# Antibody Fv designs against an archaeal acylphosphatase

Target, acylphosphatase from a Micrarchaeota archaeon: MAFCAHLIAKGKVQGVNFRWYVQQTAKELGLTGWVKNLQDGTVEIFCESETEKEYRDFLGRVENGGQGRGPSAISVEEVKVVDFERDIPRKHDYFNIEY

Starting Fv, numbered sequentially along each chain: VH: EVQLQQSGAEVVRSGASVKLSCTASGFSIEFADVHWVKQRPEKGLEWIGWIFHNGNTTYVPKFQGKATMTADTSSNTAYLQLSSLTSEDTAVYYCNAYLLSPESSDYYWGQGTLVTVSA VL: DIVMTQSQKFMSTSVGDRVSITCKASQNVNKYVAWYQQKPGQSPKLMIYSASTRFTGVPDRFTGSGSGTDFTLTISNMQSEDLADYFCQQYNSDRYTFGAGTKLELK

The two are predicted to dock like this:
């Protein structure tokens, strides 16, 4: 059973390798799901985690992803949690960049 | 120790090409955007573009056709090739890297490579 | 492209002074401005990013301020080691651009 969330990231998040950053973060923390650019310049993320700790770690890294110590191409201003559900079956085998 | 080590100074003839290298130690470039910057004393700093190991690049239009950026994760090295050299290409070229790694979020500059184009 | 204008190419100063270096963007760059210090024969050193955030190891006497189009780097209590070239940079757009620089010199 998984924790599932639908997230919208706002800021300098398109054309700056942010989807790759999200994918790598998910891979390191064992999350599955997907990430894609939206037409309004935001990035949509759907993620599935085995534990709440993994989800919160993932969310924190996504919120801070462009907050490296320098003029990063990535700058995340806000991550909106659009939907969050508990105890549902994991549906994805991987974490993919969608187009 | 984390650093970007750039290749040595080059003296090249007008019309030739040169390939500059930028090798990372202490981190993997697969987690970094590598940027290239040109500096001439009278023209200041000019951003050329950036490259990511997956082949994603961005170039400033004036450098399209002049500059070609590549990266090789197996050697942990980014490259800048400059073609059809003219005196306007005489400059110091810097690489810098911003780490995109979830574990590290640091920012580094190489020491620069002087390219001198002989007339 | 977004033009970053540093109107003063040179500024004369003395140790102990308070110095303000300005940078104006040709359009809104939000807070995505960095400041670099460069000494002769060295690569640029990042001092400030996100308009006002000091980079690791940068002394408290360096302060960045501004948003939108008008940005300032302030050095309080100038030290001799602060004599250098200072460049602003915007990273708001896909095509990063730098100011032409301001050189601090002794009076």

All structures here are modeled, and every effect on binding is a prediction rather than a measurement.

## Light-chain tyrosine 49 to proline

In the starting design, framework Tyr49 lies against target Arg69 and Gly70. Predicted affinity for the proline variant goes down, and the start remains the running best. The model cannot place this design reliably. Proline removes the aromatic face and may also distort the backbone.

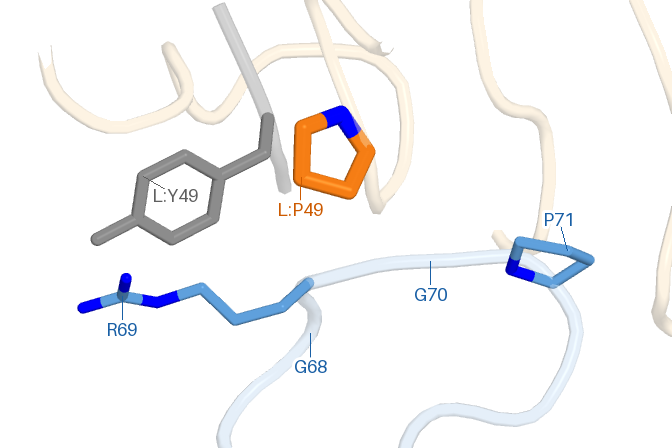
Light-chain tyrosine 49 to proline beside target Gly68 to Pro71, with the old side chain gray, the new one orange and target residues blue. Throughout, dashed lines are the polar contacts of just the one model drawn; the text follows the consensus of the predictions, so the two can differ.

## Heavy-chain aspartate 33 to glutamine

Asp33, in CDR-H1, hydrogen-bonds to target Asn17. From what the model says, glutamine likely has little effect on binding, and it is not kept. Gln33 retains that bond and reaches the target Val16 backbone, but heavy-chain Asn56 loses its bond to Asn17, perhaps canceling the gain.

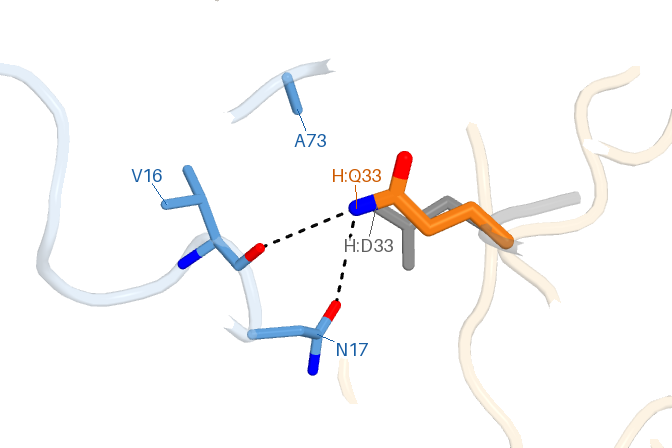
Heavy-chain aspartate 33 to glutamine, with target Val16, Asn17 and Ala73.

## Heavy-chain aspartate 33 to glutamine and histidine 53 to phenylalanine, light-chain tyrosine 32 to tryptophan

Heavy-chain Asp33 bonds to target Asn17, and His53 rests on target Trp20. Light-chain Tyr32 contacts target Lys12 and hydrogen-bonds to Ser75 and Glu77. With all three changes in place, predicted binding rises, and this design becomes the running best.

Gln33 bonds to Asn17 and the target Gly15 backbone, while Phe53 stays on Trp20. Trp32 gives up the tyrosine's hydrogen bonds but covers target Gly11, Lys12, Ser75 and Glu77. Light-chain Lys31 gains a salt bridge to Glu77, and heavy-chain Glu103 no longer sits near the like charge of target Glu28. Broader aromatic packing and better charge pairing may help, but no single change can be credited.

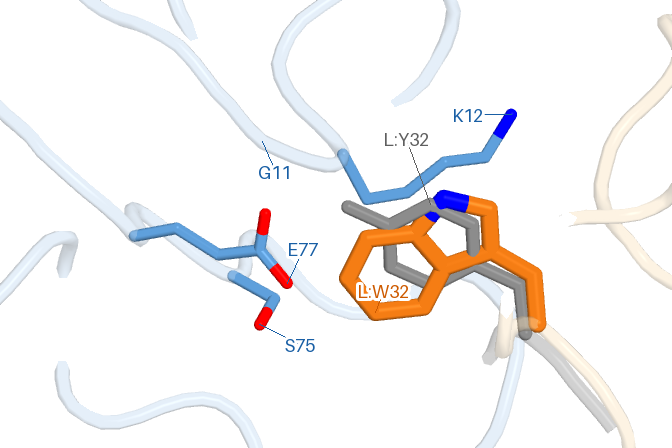
Light-chain tyrosine 32 to tryptophan, with the old binder laid onto the new pose, near target Gly11, Lys12, Ser75 and Glu77.

## Light-chain tyrosine 91 to methionine

Tyr91, in CDR-L3, leans on target Pro71 and makes a backbone hydrogen bond to Lys12. Predicted affinity for the methionine variant drops, so tyrosine stays. Met91 keeps both interactions, but light-chain Ala34, Thr56 and Asn92 lose contacts. A rigid ring probably seats the target proline better than a flexible side chain does.

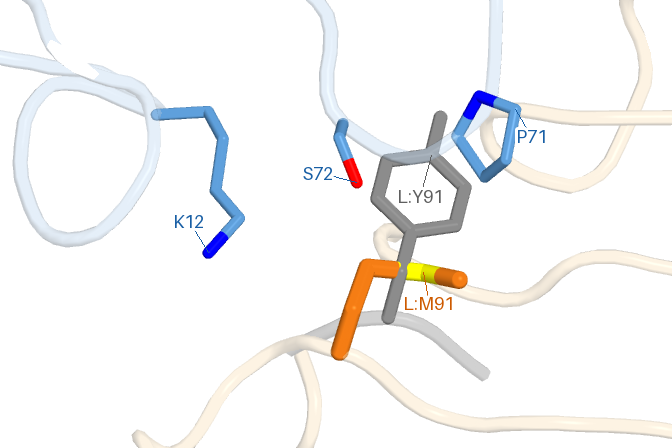
Light-chain tyrosine 91 to methionine, with target Lys12, Pro71 and Ser72.

## Light-chain serine 93 to asparagine

Ser93, in CDR-L3, has no persistent contact with the target. The model suggests that asparagine leaves binding about the same, and the running best stands. Asn93 only grazes target Lys12, apparently too little to matter.

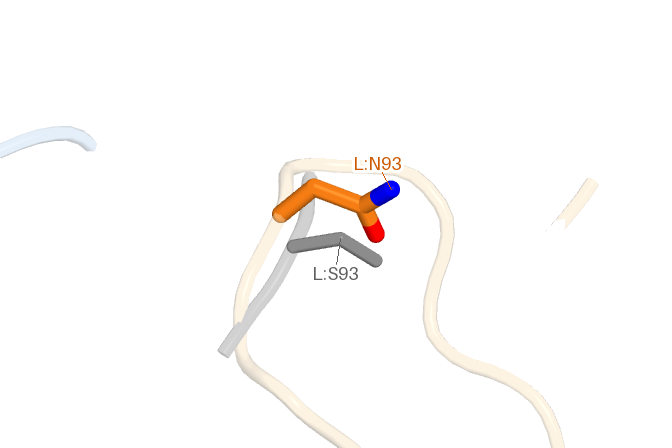
Light-chain serine 93 to asparagine, with no target residue close enough to draw.

## Heavy-chain phenylalanine 52, heavy-chain serine 105 and light-chain threonine 56, each to tyrosine

Phe52 lies against target Asn17 and Trp20. Ser105 contacts target Arg69, to which Thr56 hydrogen-bonds. With the three tyrosines in place, predicted binding falls, and none is kept. The model finds no dependable arrangement for the complex. Crowding around Arg69 is possible, but the cause cannot be isolated.

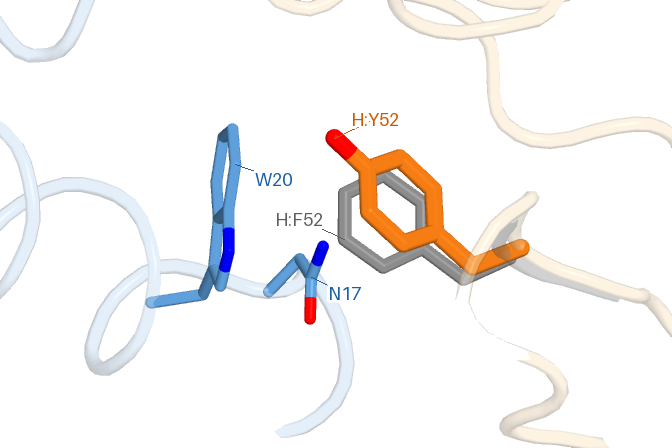
Heavy-chain phenylalanine 52 to tyrosine, with target Asn17 and Trp20.

## Heavy-chain serine 105 to tyrosine

Ser105, in CDR-H3, sits against target Arg69. Predicted affinity for this single-change variant stays about level, and serine is retained. Tyr105 contacts both Arg69 and target Gln67 without evident benefit. This tyrosine alone therefore seems insufficient to explain the preceding loss.

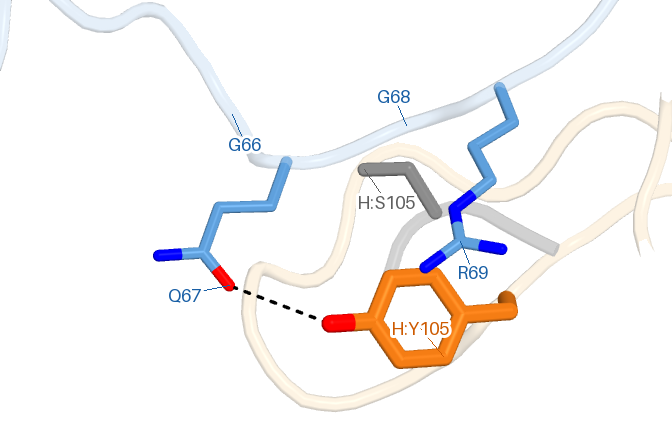
Heavy-chain serine 105 to tyrosine, with target Gly66 to Arg69.

## Light-chain serine 93 to arginine

Ser93 makes no lasting target contact. According to the model, arginine likely has little effect on binding, and it is not adopted. Arg93 brushes target Gln39 and Asp40 without forming a salt bridge. As with asparagine, the position appears too peripheral to contribute.

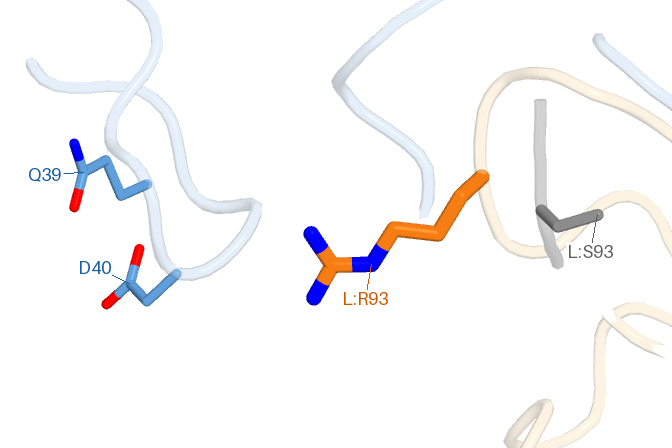
Light-chain serine 93 to arginine, with target Gln39 and Asp40.

## Heavy-chain leucine 99 to glycine

Leu99, in CDR-H3, does not consistently touch the target. With glycine in place, predicted binding rises, giving a new running best. Gly99 makes no steady contact either, so contacts do not explain the gain. Glycine may let the loop take a shape that leucine disfavors.

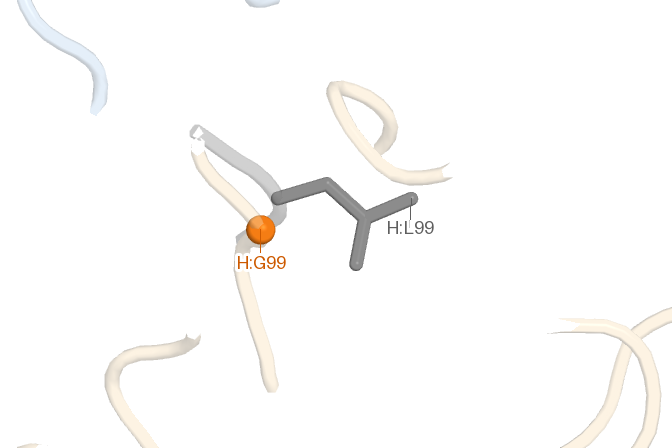
Heavy-chain leucine 99 to glycine, with no target residue near enough to show.

## Light-chain tyrosine 49 to glutamate

Tyr49 lies along target Arg69 and Gly70. Predicted affinity for the glutamate variant goes down, and the change is discarded. Glu49 does form a salt bridge with Arg69 and a hydrogen bond to the Gly70 backbone. These may not repay the cost of stripping water from a charge and losing the ring, which proline also lacks.

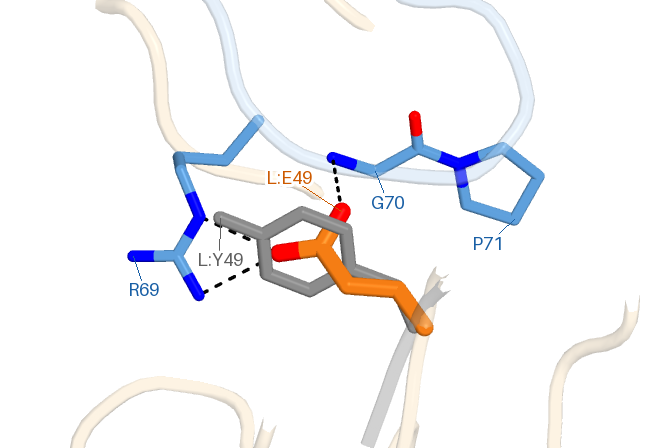
Light-chain tyrosine 49 to glutamate, with target Arg69, Gly70 and Pro71.

## Heavy-chain phenylalanine 52 to histidine and leucine 100 to alanine, light-chain asparagine 92 to leucine

Phe52 contacts target Asn17 and Trp20, Leu100 lightly touches target Ile74, and Asn92 makes a backbone hydrogen bond to target Lys12. From what the model says, these changes likely diminish binding greatly, and the running best is unchanged.

His52 loses Trp20 and only skims Asn17, Ala100 has no stable contact, and Leu92 keeps the backbone bond. Heavy-chain Gln33 also loses its bond to Asn17. Reduced hydrophobic packing is a plausible cause, though the three effects cannot be separated.

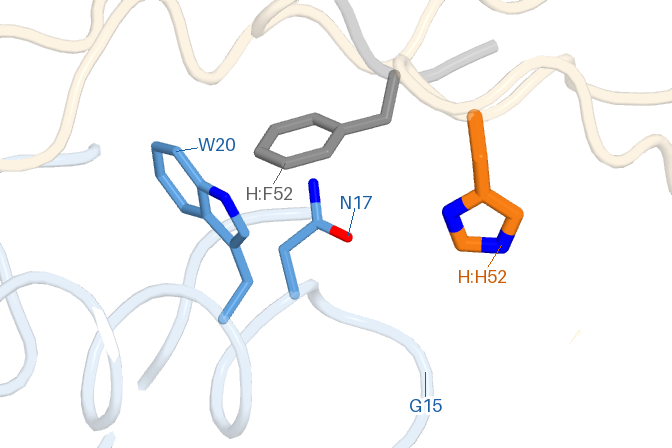
Heavy-chain phenylalanine 52 to histidine, with target Gly15, Asn17 and Trp20.

## Heavy-chain serine 101 to tyrosine

Ser101, in CDR-H3, has no steady partner on the target. With tyrosine in place, predicted binding rises sharply, and this design becomes the running best. Tyr101 settles against target Tyr21 and Gly66. Heavy-chain Gln33 gains a bond to target Ser72, while Trp50 reaches target Gly15 and Pro102 reaches target Gln67. The ring probably fills unused space between the target's helix and loop, steadying the wider interface.

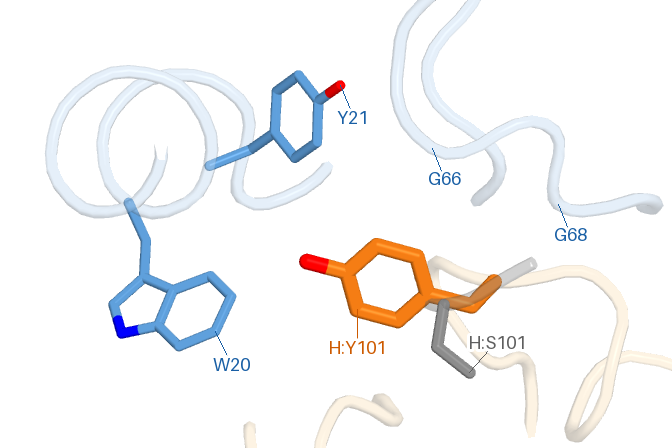
Heavy-chain serine 101 to tyrosine, with target Trp20, Tyr21, Gly66 and Gly68.

## Light-chain tyrosine 96 to histidine

Tyr96, in CDR-L3, makes marginal contact with target Gly15 and Ser72. Predicted affinity for the histidine variant goes up, and it is carried forward as the running best. His96 has no regular target contact, which leaves the gain unexplained, although a smaller ring might ease crowding.

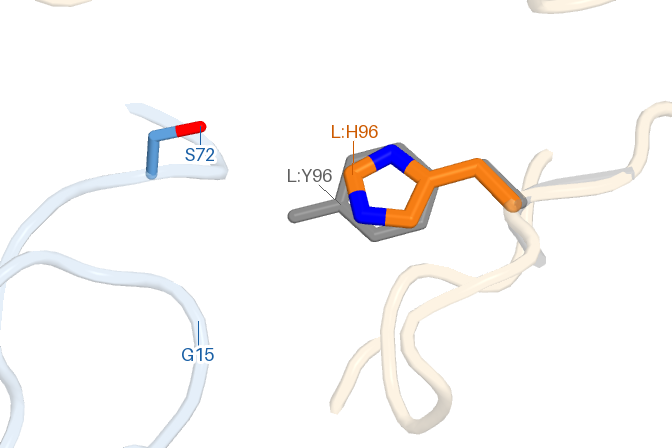
Light-chain tyrosine 96 to histidine, with target Gly15 and Ser72.

## Heavy-chain glycine 99 to leucine

Gly99 now lies just within reach of target Gly68 and Arg69. The model indicates that restoring leucine likely weakens binding severely, so glycine stays. Leu99 makes no steady contact, heavy-chain Leu100 loses its backbone bond to Gly68, and Tyr101 leaves target Gly66. This supports the inference that glycine lets CDR-H3 position its neighboring residues.

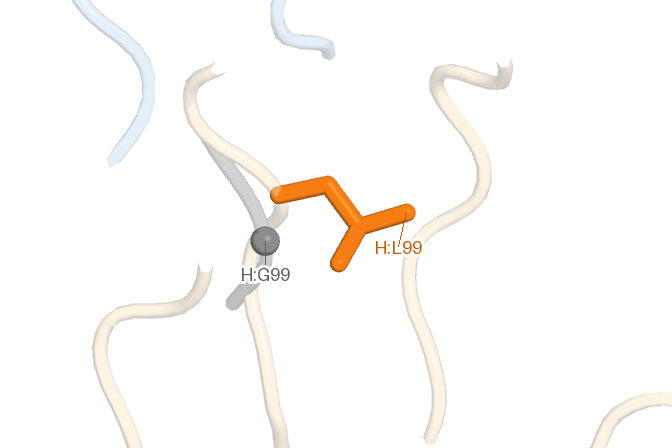
Heavy-chain glycine 99 to leucine, with no target residue in drawing range.

## Heavy-chain serine 105 to tyrosine, alongside Gly99 and Tyr101

In the running best, Ser105 hydrogen-bonds to target Arg69. With tyrosine in place, predicted binding falls, and serine is kept. Tyr105 hardly reaches Arg69, and heavy-chain Gln33, Trp50 and Tyr98 lose contacts. The same change was neutral earlier, perhaps because serine then had no such bond to lose.

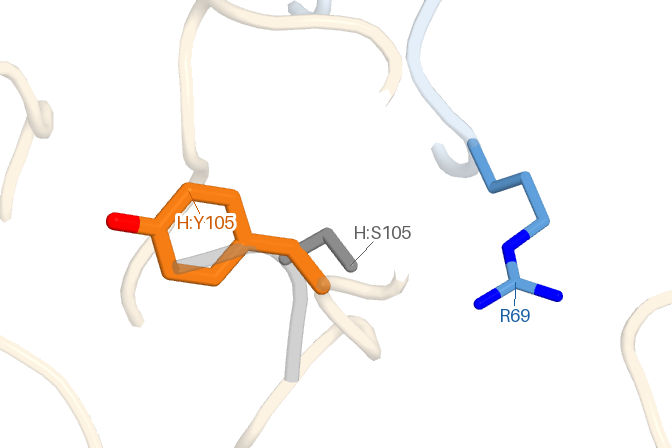
Heavy-chain serine 105 to tyrosine, with target Arg69.

## The best design and what the target favors

Best design overall: VH: EVQLQQSGAEVVRSGASVKLSCTASGFSIEFAQVHWVKQRPEKGLEWIGWIFFNGNTTYVPKFQGKATMTADTSSNTAYLQLSSLTSEDTAVYYCNAYGLYPESSDYYWGQGTLVTVSA VL: DIVMTQSQKFMSTSVGDRVSITCKASQNVNKWVAWYQQKPGQSPKLMIYSASTRFTGVPDRFTGSGSGTDFTLTISNMQSEDLADYFCQQYNSDRHTFGAGTKLELK

This design carries heavy-chain Gln33, Phe53, Gly99 and Tyr101 with light-chain Trp32 and His96. Its modeled interface is confident, and its predicted binding is far better than that of the start.

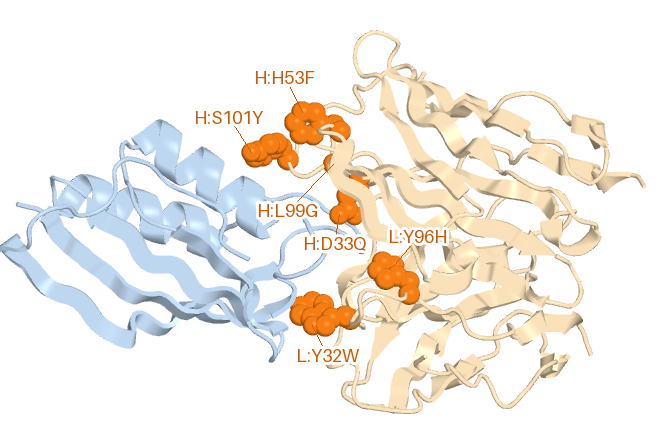
The final complex, with the target pale blue, the binder pale orange and side chains that differ from the start as orange spheres.

The predictions favor aromatic and hydrophobic cover for target Trp20 and Tyr21, supplied by heavy-chain Phe31, Phe52, Phe53, Leu100 and Tyr101. Along the target's Gly66 to Ser72 loop, they favor rings at light-chain 49 and 91 and heavy-chain 98, with glycine at heavy-chain 99 apparently allowing a close fit. Light-chain Trp32 covers the target strands at Lys12 and Ser75.

Polar contacts complete the modeled interface: heavy-chain Gln33 with target Gly15, Asn17 and Ser72, heavy-chain Ser105 with target Arg69, and light-chain Lys31 with target Glu77.

The predictions disfavor giving up the rings at light-chain 49 or 91, even for a salt bridge at 49. They also disfavor leucine at heavy-chain 99 and tyrosine at heavy-chain 105 once serine bonds to Arg69. Histidine is preferred to tyrosine at light-chain 96, while neither change at light-chain 93 offers a gain.